A minibinder against a DUF3019 domain-containing protein

The surface this binder covers, on a DUF3019 domain-containing protein from Alteromonadales, offers exposed backbone, small hydrophobic patches and several basic side chains. Structures and outcomes alike are computed, not measured: each verdict is a prediction from a modelled interface.

Target sequence: MSSAYAANHSRKENELLVTPKRCVALRKGQTCYQQVTFKWHQEELGDYCLVELSELRNVECWTQVNNAEFSFDFQSDSTRHYALRKSKQNNNIATVIITVSWVFESSKRPKSRWKLF

Starting 68-residue binder: DDEYVIYERDEDGNEYELRLPKSKFEGKKFTQMSLWIGDDDVTLRAIDEDGKEYDFPNLKDHYKNLNQ

Structure prediction before any mutation:
């Protein structure tokens, strides 16, 4: 029995997921509100944090776990990036994005919006 | 002017557009919305001012890839 074979057949399962990933604001520039659920899994027990990357803010931290499910009230007027990190480390183990889009009327669709994206 | 439009861009840079008749919103004031996209369906989920949840499924044919 070879540990190399076991390691080669092991695949990382959904290391960090968020559901839903797509928040739709009621109009451009408005804060998008959406309850989301983060779910993550790691092989090793440890201390972990979910970090919002633009402000480097810990959203939630856990001690001596290897998985968690966490509901969070997302509020943003722009797309945000989140990462799972070990609590004292700056490397991103996994990342997810919550996108923010918005509703507009078809006759008032600005062409410059498409150019900006 | 009978439609609302939602623009989406995926992680690969593909651009999508969802067009919805305004009549789907008749009599409702939503405070939250999100898109839920699967292989066989696209669903708009919404919550109104009273916290009531709404699903608008079967939107795959209304969800257009703008690169085509």
């Amino acid at each position: 029995m070879s540990s190399a074979y076991a390691a080669n057949h092991s695949r990382k399962e959904n290391e960090l997921l968020v559901t839903p990933k797509r928040c739709v604001a009621l109009r451009k520039g408005q804060t998008c509100y959406q309850q989301v659920t983060f779910k993550w899994h790691q092989e090793e027990l440890g201390d972990y944090c979910l970090v919002e990357l633009s402000e480097l803010r810990n959203v939630e931290c856990w001690t001596q776990v290897n998985n968690a499910e966490f509901s969070f009230d997302f509020q943003s007027d722009s797309t945000r990036h989140y990462a799972l990190r070990k609590s004292k480390q700056n490397n991103n183990i996994a990342t997810v994005i919550i996108t923010v889009s918005w509703v507009f009327e078809s006759s008032k669709r600005p062409k410059s919006r498409w150019k900006l994206f | 002017d009978d439609e609302y439009v939602i623009y989406e861009r995926d992680e690969d840079g593909n651009e999508y557009e969802l067009r919805l008749p305004k009549s789907k919103f008749e009599g409702k004031k939503f405070t939250q919305m999100s898109l839920w996209i699967g292989d066989d369906d696209v669903t708009l989920r919404a919550i109104d001012e009273d916290g009531k949840e709404y699903d608008f499924p079967n939107l795959k044919d209304h969800y257009k890839n703008l690169n085509q």

The binder's first strand pairs with the backbone of target Phe104 and Ser106, and its third with that of target Arg22 and Val24. Below, residues belong to the binder unless marked as the target's.

The first variant carries p.Ser34Ala and p.Trp36Asp in the third strand. Ser34 touches target Pro20 and hydrogen-bonds to target Gln34, while Trp36 covers target Thr19 and Pro20. As a result of these mutations, predicted affinity falls sharply. No reliable complex emerges, plausibly because aspartate cannot replace a broad ring against proline.

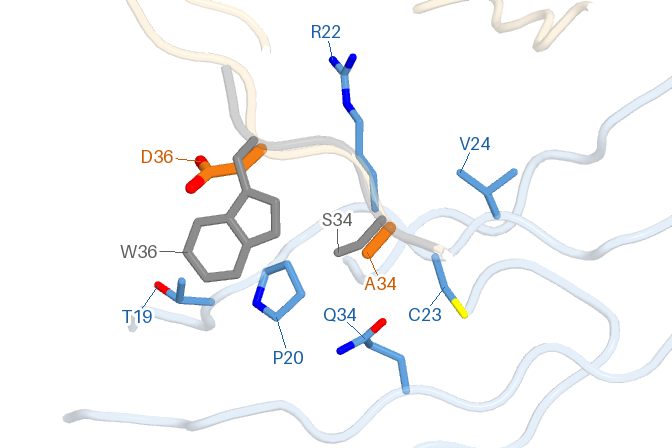
Mutations p.Ser34Ala and p.Trp36Asp near target Thr19, Pro20 and Gln34, with old side chains gray, new ones orange and target residues blue. Here and below, any dashes link polar atoms that lie close in one sampled model; the text follows the consensus of the predictions, so the two can differ.

Next, p.Ser34Ala joins p.Glu53Tyr and p.Asp55Val, at fifth-strand positions without steady contacts. The predicted verdict against the starting design is detrimental. The binder reorients, with Tyr53 against target Tyr33 and Ala34 grazing target Val24 and its neighbours. The new tyrosine may favor a competing arrangement.

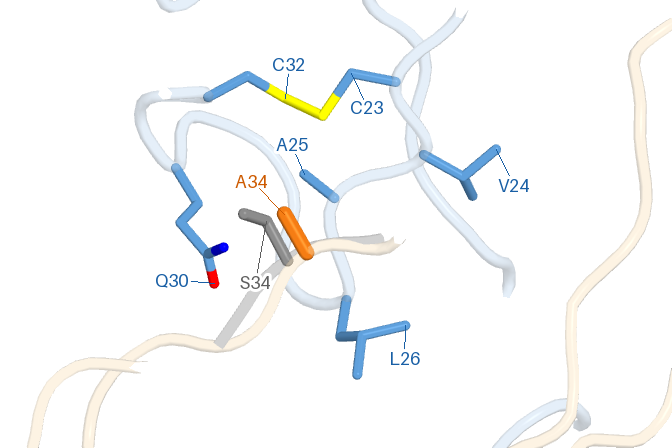
Mutation p.Ser34Ala, overlaid near target Val24 and Leu26.

Another variant combines p.Ser34Ala with p.Glu11Asp, p.Gly38Asp and p.His62Gln. Loop residue Glu11 grazes target Ile97; Gly38 and His62 have no steady partners. Predicted binding is stronger than for the starting design, and this becomes the current lead. Ala34 still meets target Pro20 and Gln34, suggesting that serine's hydrogen bond is dispensable, and Asp11 brushes target His81 and Ile97. No single mutation can be credited.

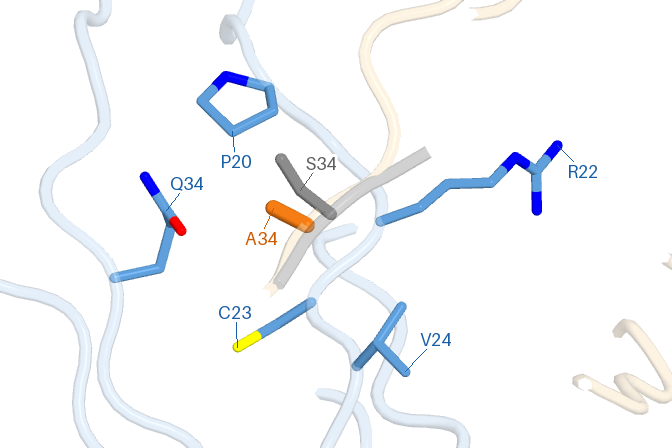
Mutation p.Ser34Ala near target Pro20 and Gln34.

Mutations p.Glu3Phe, p.Ile6Val, p.Lys22Leu and p.Phe30Asp follow. Glu3 pairs with target Ser106, Ile6 rests against target Val24 and Val103, Lys22 forms a salt bridge with target Glu105, and Phe30 grazes target Leu26. Computed affinity turns out far lower. Placement is uncertain, perhaps reflecting reduced hydrophobic contact and the lost charge pair.

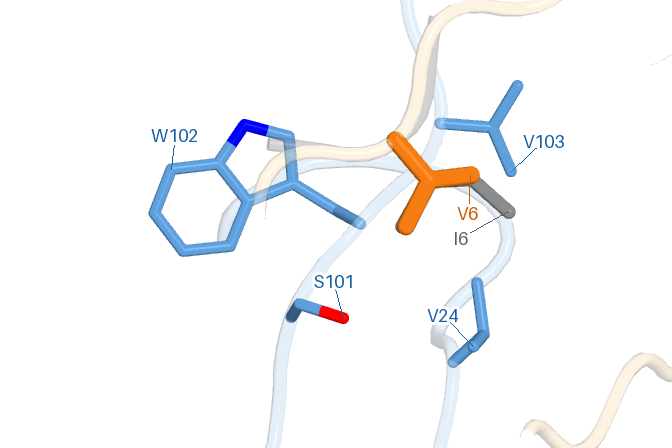
Mutation p.Ile6Val, overlaid near target Val24 and Val103.

Mutations p.Lys24Trp, in a loop, and p.Glu53Lys replace residues without lasting target contacts. As a result, predicted affinity increases, and both are carried forward. Neither new side chain engages the target steadily, so contacts do not explain the gain.

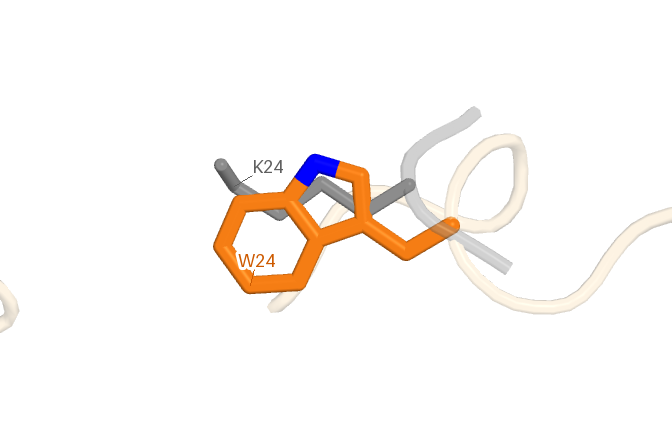
Mutation p.Lys24Trp, with no target residue close enough to draw.

The next variant carries p.Asp1Trp, p.Tyr4Lys, p.Lys22Gln and p.Gln32Trp. Asp1 brushes target Ser106 and Ser107, Tyr4 and Lys22 meet target Glu105, and Gln32 lies against target Tyr33. The computed verdict is strongly detrimental. No dependable pose forms; losing the Tyr4 ring and the Lys22 charge may contribute.

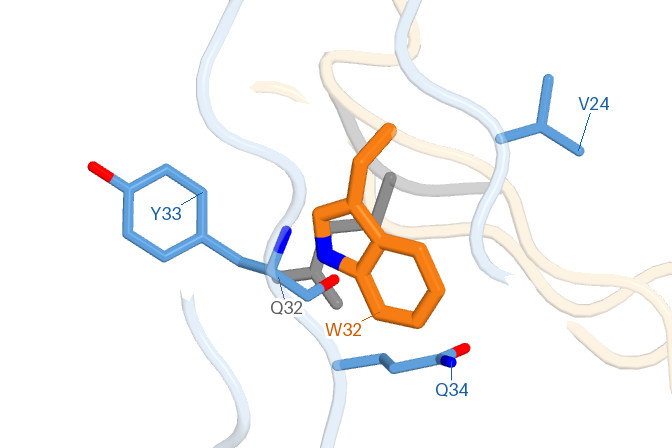
Mutation p.Gln32Trp near target Tyr33.

Among the residues replaced by p.Leu44Phe, p.Asp61Glu and p.Tyr63Phe, only loop residue Tyr63 has a steady contact, a hydrogen bond to target Arg22. Modelled binding is stronger than for the current lead, and all three are kept. The new residues make no steady contacts, but Tyr7 gains target Leu116 and a hydrogen bond to target Arg109, while Val5 loses its packing against target Phe104. The benefit therefore appears indirect.

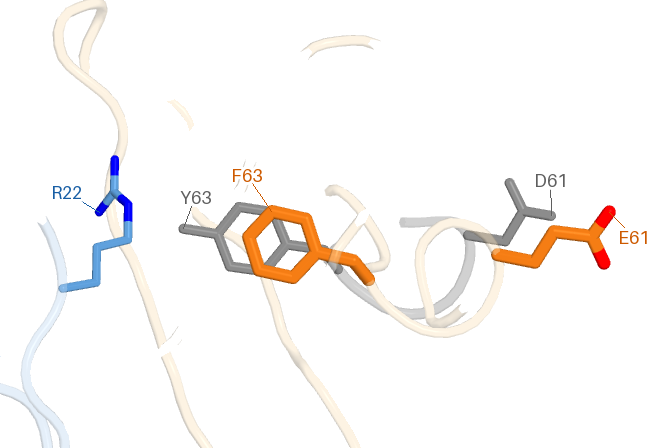
Mutations p.Tyr63Phe and p.Asp61Glu, with target Arg22.

Mutations p.Asp10Tyr, p.Gln32Ile and p.Trp36Leu alter a glancing contact with target Arg22 and firmer ones with target Tyr33, Thr19 and Pro20. Predicted affinity turns out much lower. In a different pose, Tyr10 grazes target Val24, Ile32 meets target Gln30 and Tyr33, and Leu36 meets target Gln34. Removing tryptophan is again a possible cause.

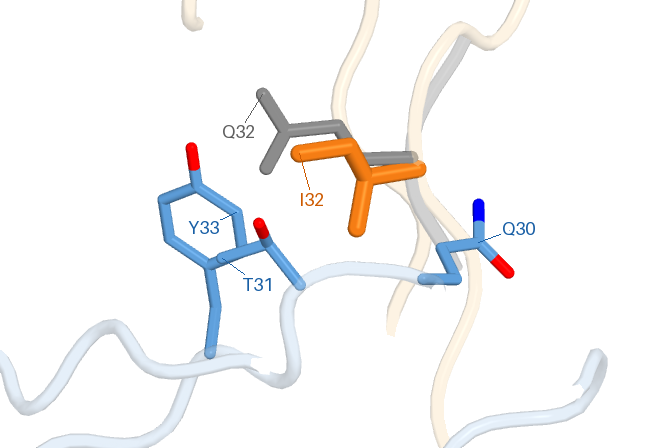
Mutation p.Gln32Ile, overlaid near target Gln30 and Tyr33.

Next come p.Ile6Val, p.Glu8Ile and p.Asn67Asp. Ile6 covers target Val24 and Val103, Glu8 forms a salt bridge with target Arg22 and hydrogen-bonds to target Ser101, and Asn67 brushes target Arg113. As a result of these changes, expected affinity drops steeply. The binder docks differently, with Val6 against target Val103 and Leu116 and Ile8 against target Val24. Isoleucine cannot reproduce glutamate's polar bonds, which probably help align the strand.

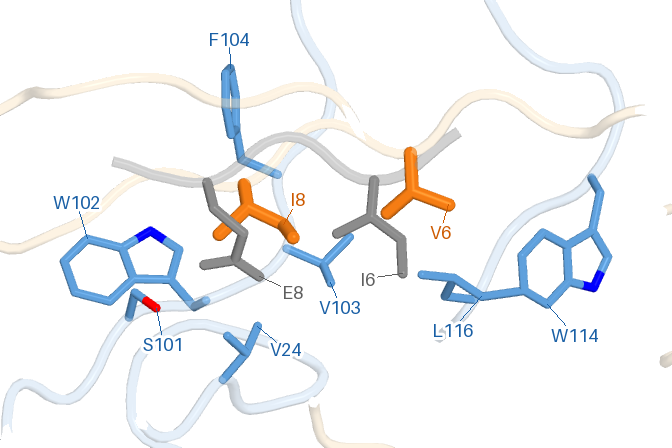
Mutations p.Glu8Ile and p.Ile6Val, overlaid near target Val24 and Val103.

Mutations p.Asp2Leu and p.Tyr4Phe replace a residue that skims target Ser106 and one that lies across target Val103 and Glu105. The predicted verdict is severely detrimental. The binder cannot be placed reliably. The tyrosine hydroxyl or the aspartate's charge may matter, though the contacts show no clear cause.

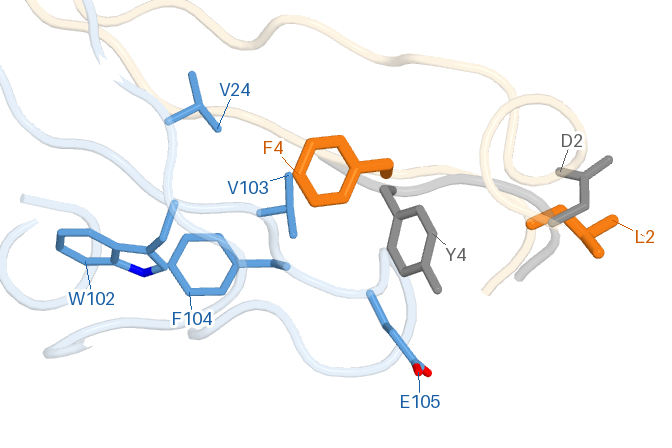
Mutations p.Tyr4Phe and p.Asp2Leu, overlaid near target Val103 and Glu105.

Another variant combines p.Val5Thr, p.Ile6Val and p.Gln32His. Val5 pairs with target Phe104 and touches target Ser106, Ile6 covers the target's valines, and Gln32 meets target Tyr33. Computed binding is far weaker than for the current lead. In a new orientation, Thr5 disengages, Val6 moves to target Arg113, and His32 meets target Gln30 and Tyr33. A less hydrophobic first strand may seat poorly.

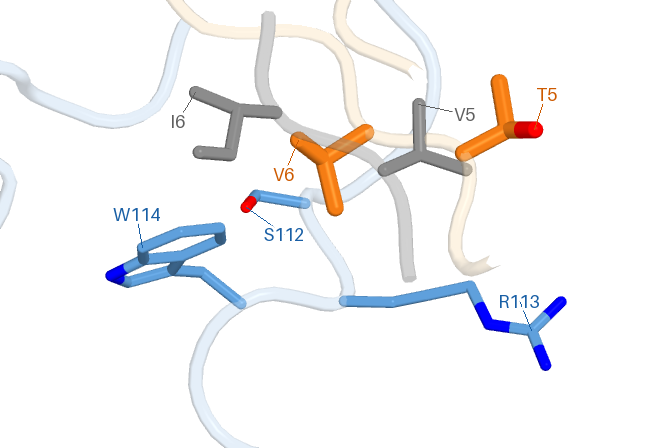
Mutations p.Ile6Val and p.Val5Thr, overlaid near target Arg113.

Mutations p.Tyr7Ile, p.Glu8Leu and p.Ala34Thr involve both pairing strands. Tyr7 nestles among target Phe104, Arg109, Leu116 and Phe117, Glu8 holds target Arg22 and Ser101, and Ala34 adjoins target Pro20 and Gln34. Modelled affinity turns out far lower. The binder rearranges: Ile7 only skims target Ser106 and Trp114, Leu8 meets target Val103, and Thr34 meets target Cys23 and Ala25. Losing both an aromatic anchor and a charge pair is a likely reason.

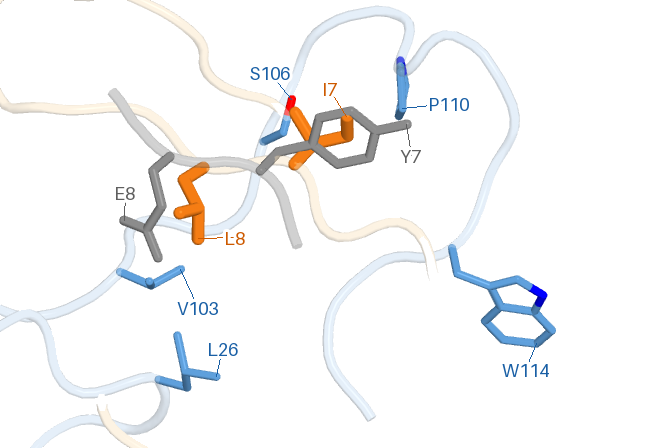
Mutations p.Tyr7Ile and p.Glu8Leu, overlaid near target Val103 and Trp114.

Mutations p.Asp11Glu and p.Phe44Leu restore starting residues. Asp11 now forms a salt bridge with target Lys21, while Phe44, in the fourth strand, has no steady partner. As a result of the reversions, predicted affinity decreases. Glu11 turns to target His81 and Ile97, and Tyr7 loses target Leu116, Phe117 and its hydrogen bond to target Arg109. New contacts of Glu8 with target Thr99 and Phe63 with target Arg22 apparently do not compensate. Since Tyr7 gains contacts when Phe44 arrives, that ring may support it indirectly.

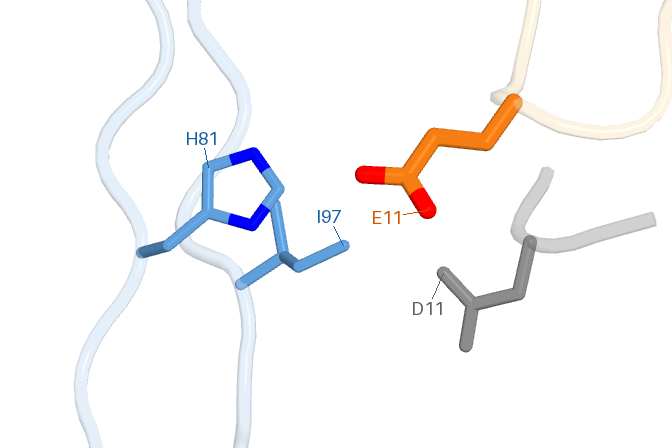
Mutation p.Asp11Glu, overlaid near target His81 and Ile97.

The next set is p.Tyr7Leu, p.Glu17Arg, p.Lys22Arg and p.Ala34Gly. Besides the Tyr7 and Ala34 contacts, it involves salt bridges from Glu17 to target Arg109 and from Lys22 to target Glu105. The modelled verdict is heavily detrimental. No convincing complex results; Arg17 may repel target Arg109, and leucine probably fills the tyrosine's site poorly.

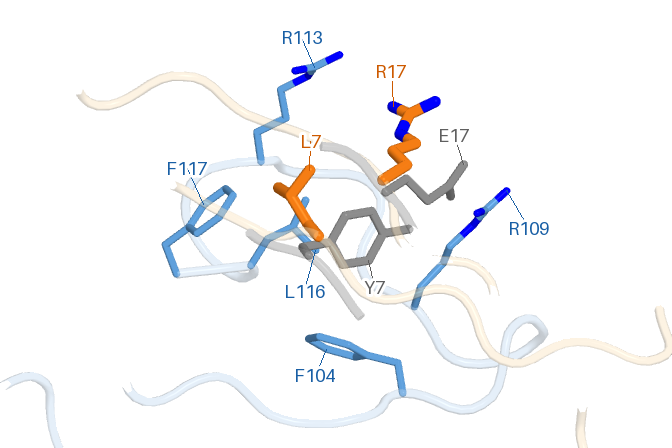
Mutations p.Tyr7Leu and p.Glu17Arg, overlaid near target Phe104 and Arg109.

Mutations p.Glu15Asp and p.Met33Arg follow. Glu15 pairs with the charge of target Arg113 and touches target Phe117; Met33 bonds to the backbone of target Val24 and covers target Val24 through Leu26. Predicted binding is much weaker than for the current lead. The pose is unresolved. Arginine probably suits this nonpolar patch badly, and aspartate may fall short of its partner.

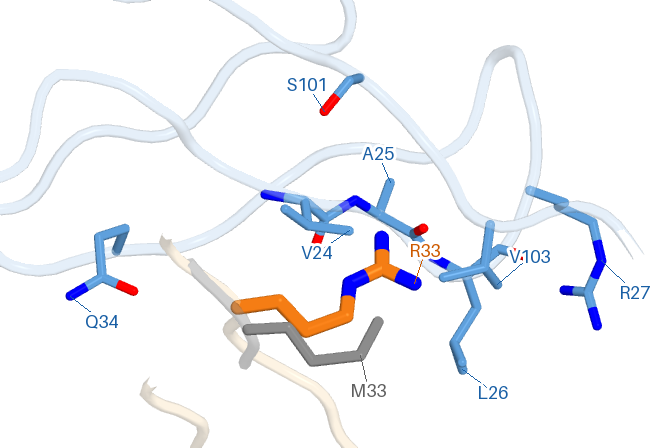
Mutation p.Met33Arg, overlaid near target Val24 and Leu26.

Mutations p.Tyr4Phe, p.Val5Thr, p.Asp11Gln and p.Leu66Asp involve the strand contacts with target Val103 through Ser106, the bridge to target Lys21, and a loop contact with target Arg113. Expected affinity turns out far lower. The binder slips, none of the new residues holds a contact, and Glu3 unpairs from target Ser106. Weakened seating of the first strand may be responsible.

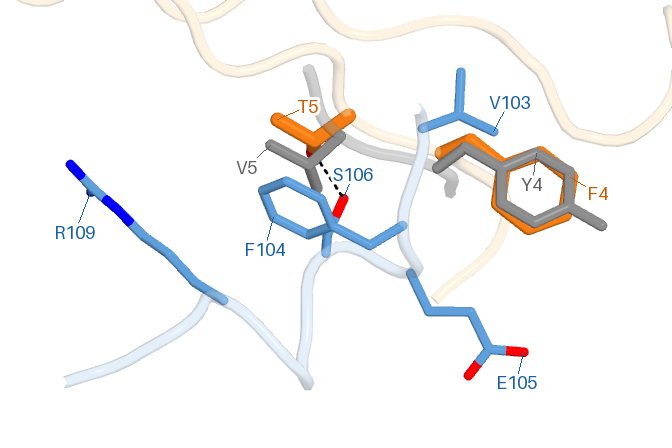
Mutations p.Val5Thr and p.Tyr4Phe near target Phe104 and Ser106.

Another variant carries p.Tyr7Met, p.Arg9Val, p.Ala34Ile and p.Leu35Gln. Tyr7 and Ala34 sit as before; Arg9 and Leu35 make backbone hydrogen bonds with target Arg22 and touch target Phe117 and Val24, respectively. As a result of these mutations, computed affinity decreases greatly. No trustworthy pose appears, perhaps because packing suffers on both strands at once.

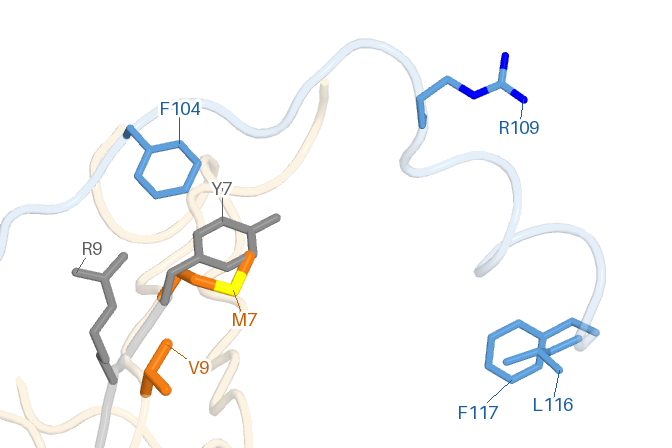
Mutations p.Tyr7Met and p.Arg9Val near target Phe104 and Phe117.

Mutations p.Trp24Ile, p.Phe44Leu, p.Asp55Val and p.Gln62Leu all replace residues lacking steady target contacts. The predicted verdict is strongly detrimental. The binder adopts another pose, with Leu44 grazing target Leu26. Direct contacts do not explain this; an effect on the binder's fold is possible.

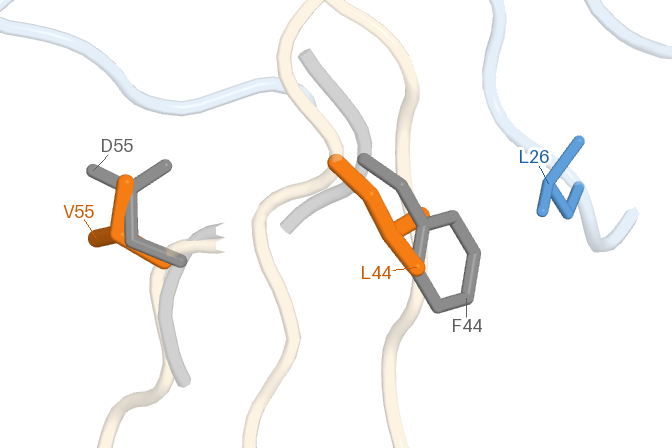
Mutations p.Phe44Leu and p.Asp55Val, overlaid with target Leu26.

Mutations p.Glu17Lys, p.Phe30Asp and p.Leu66Arg alter the bridge to target Arg109, a light touch on target Leu26 and the contact with target Arg113. Modelled binding is far weaker than for the current lead. All three positions disengage, and the first strand shifts so that Val5 pairs with target Ser112 and Trp114. Repulsion from the target's arginines is a plausible contributor.

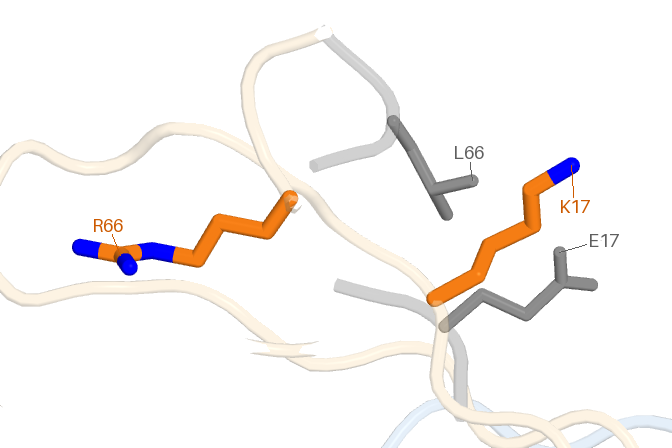
Mutations p.Glu17Lys and p.Leu66Arg, overlaid, with no target residue close enough to draw.

The best design, predicted to bind far better than the start, carries p.Glu11Asp, p.Lys24Trp, p.Ser34Ala, p.Gly38Asp, p.Leu44Phe, p.Glu53Lys, p.Asp61Glu, p.His62Gln and p.Tyr63Phe.

Final sequence: DDEYVIYERDDDGNEYELRLPKSWFEGKKFTQMALWIDDDDVTFRAIDEDGKKYDFPNLKEQFKNLNQ

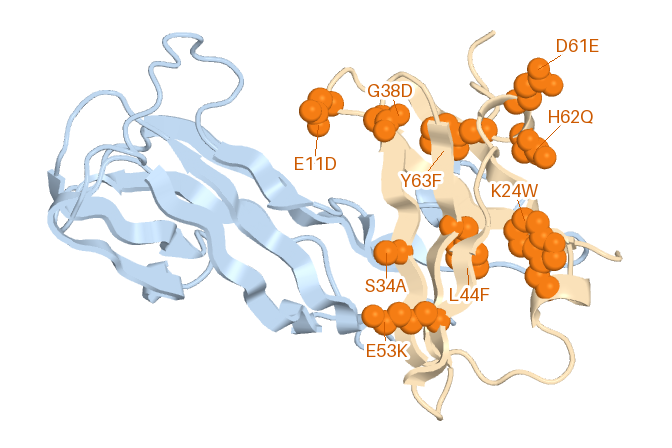
The final complex, with the target pale blue, the binder pale orange and side chains that differ from the start as orange spheres.

The predictions favor two binder strands paired with the target's backbone. On the first, they favor Tyr4 against target Val103 and Glu105, hydrophobic Val5 and Ile6, and aromatic Tyr7 among target Phe104, Leu116 and Phe117. On the third, they favor nonpolar Met33 and Leu35 around target Val24, a small residue such as alanine at 34, and the broad ring of Trp36 over target Pro20.

Complementary charges surround these strands: acidic residues at 8, 11, 15 and 17 face target Arg22, Lys21, Arg113 and Arg109, respectively, and Lys22 faces target Glu105. Trp24 and Phe44 appear worth keeping despite lacking steady contacts. Because the mutations come in groups, each preference is an inference. Together they argue against shrinking the aromatic anchors, making the hydrophobic contacts polar, or setting positive charge opposite the target's arginines.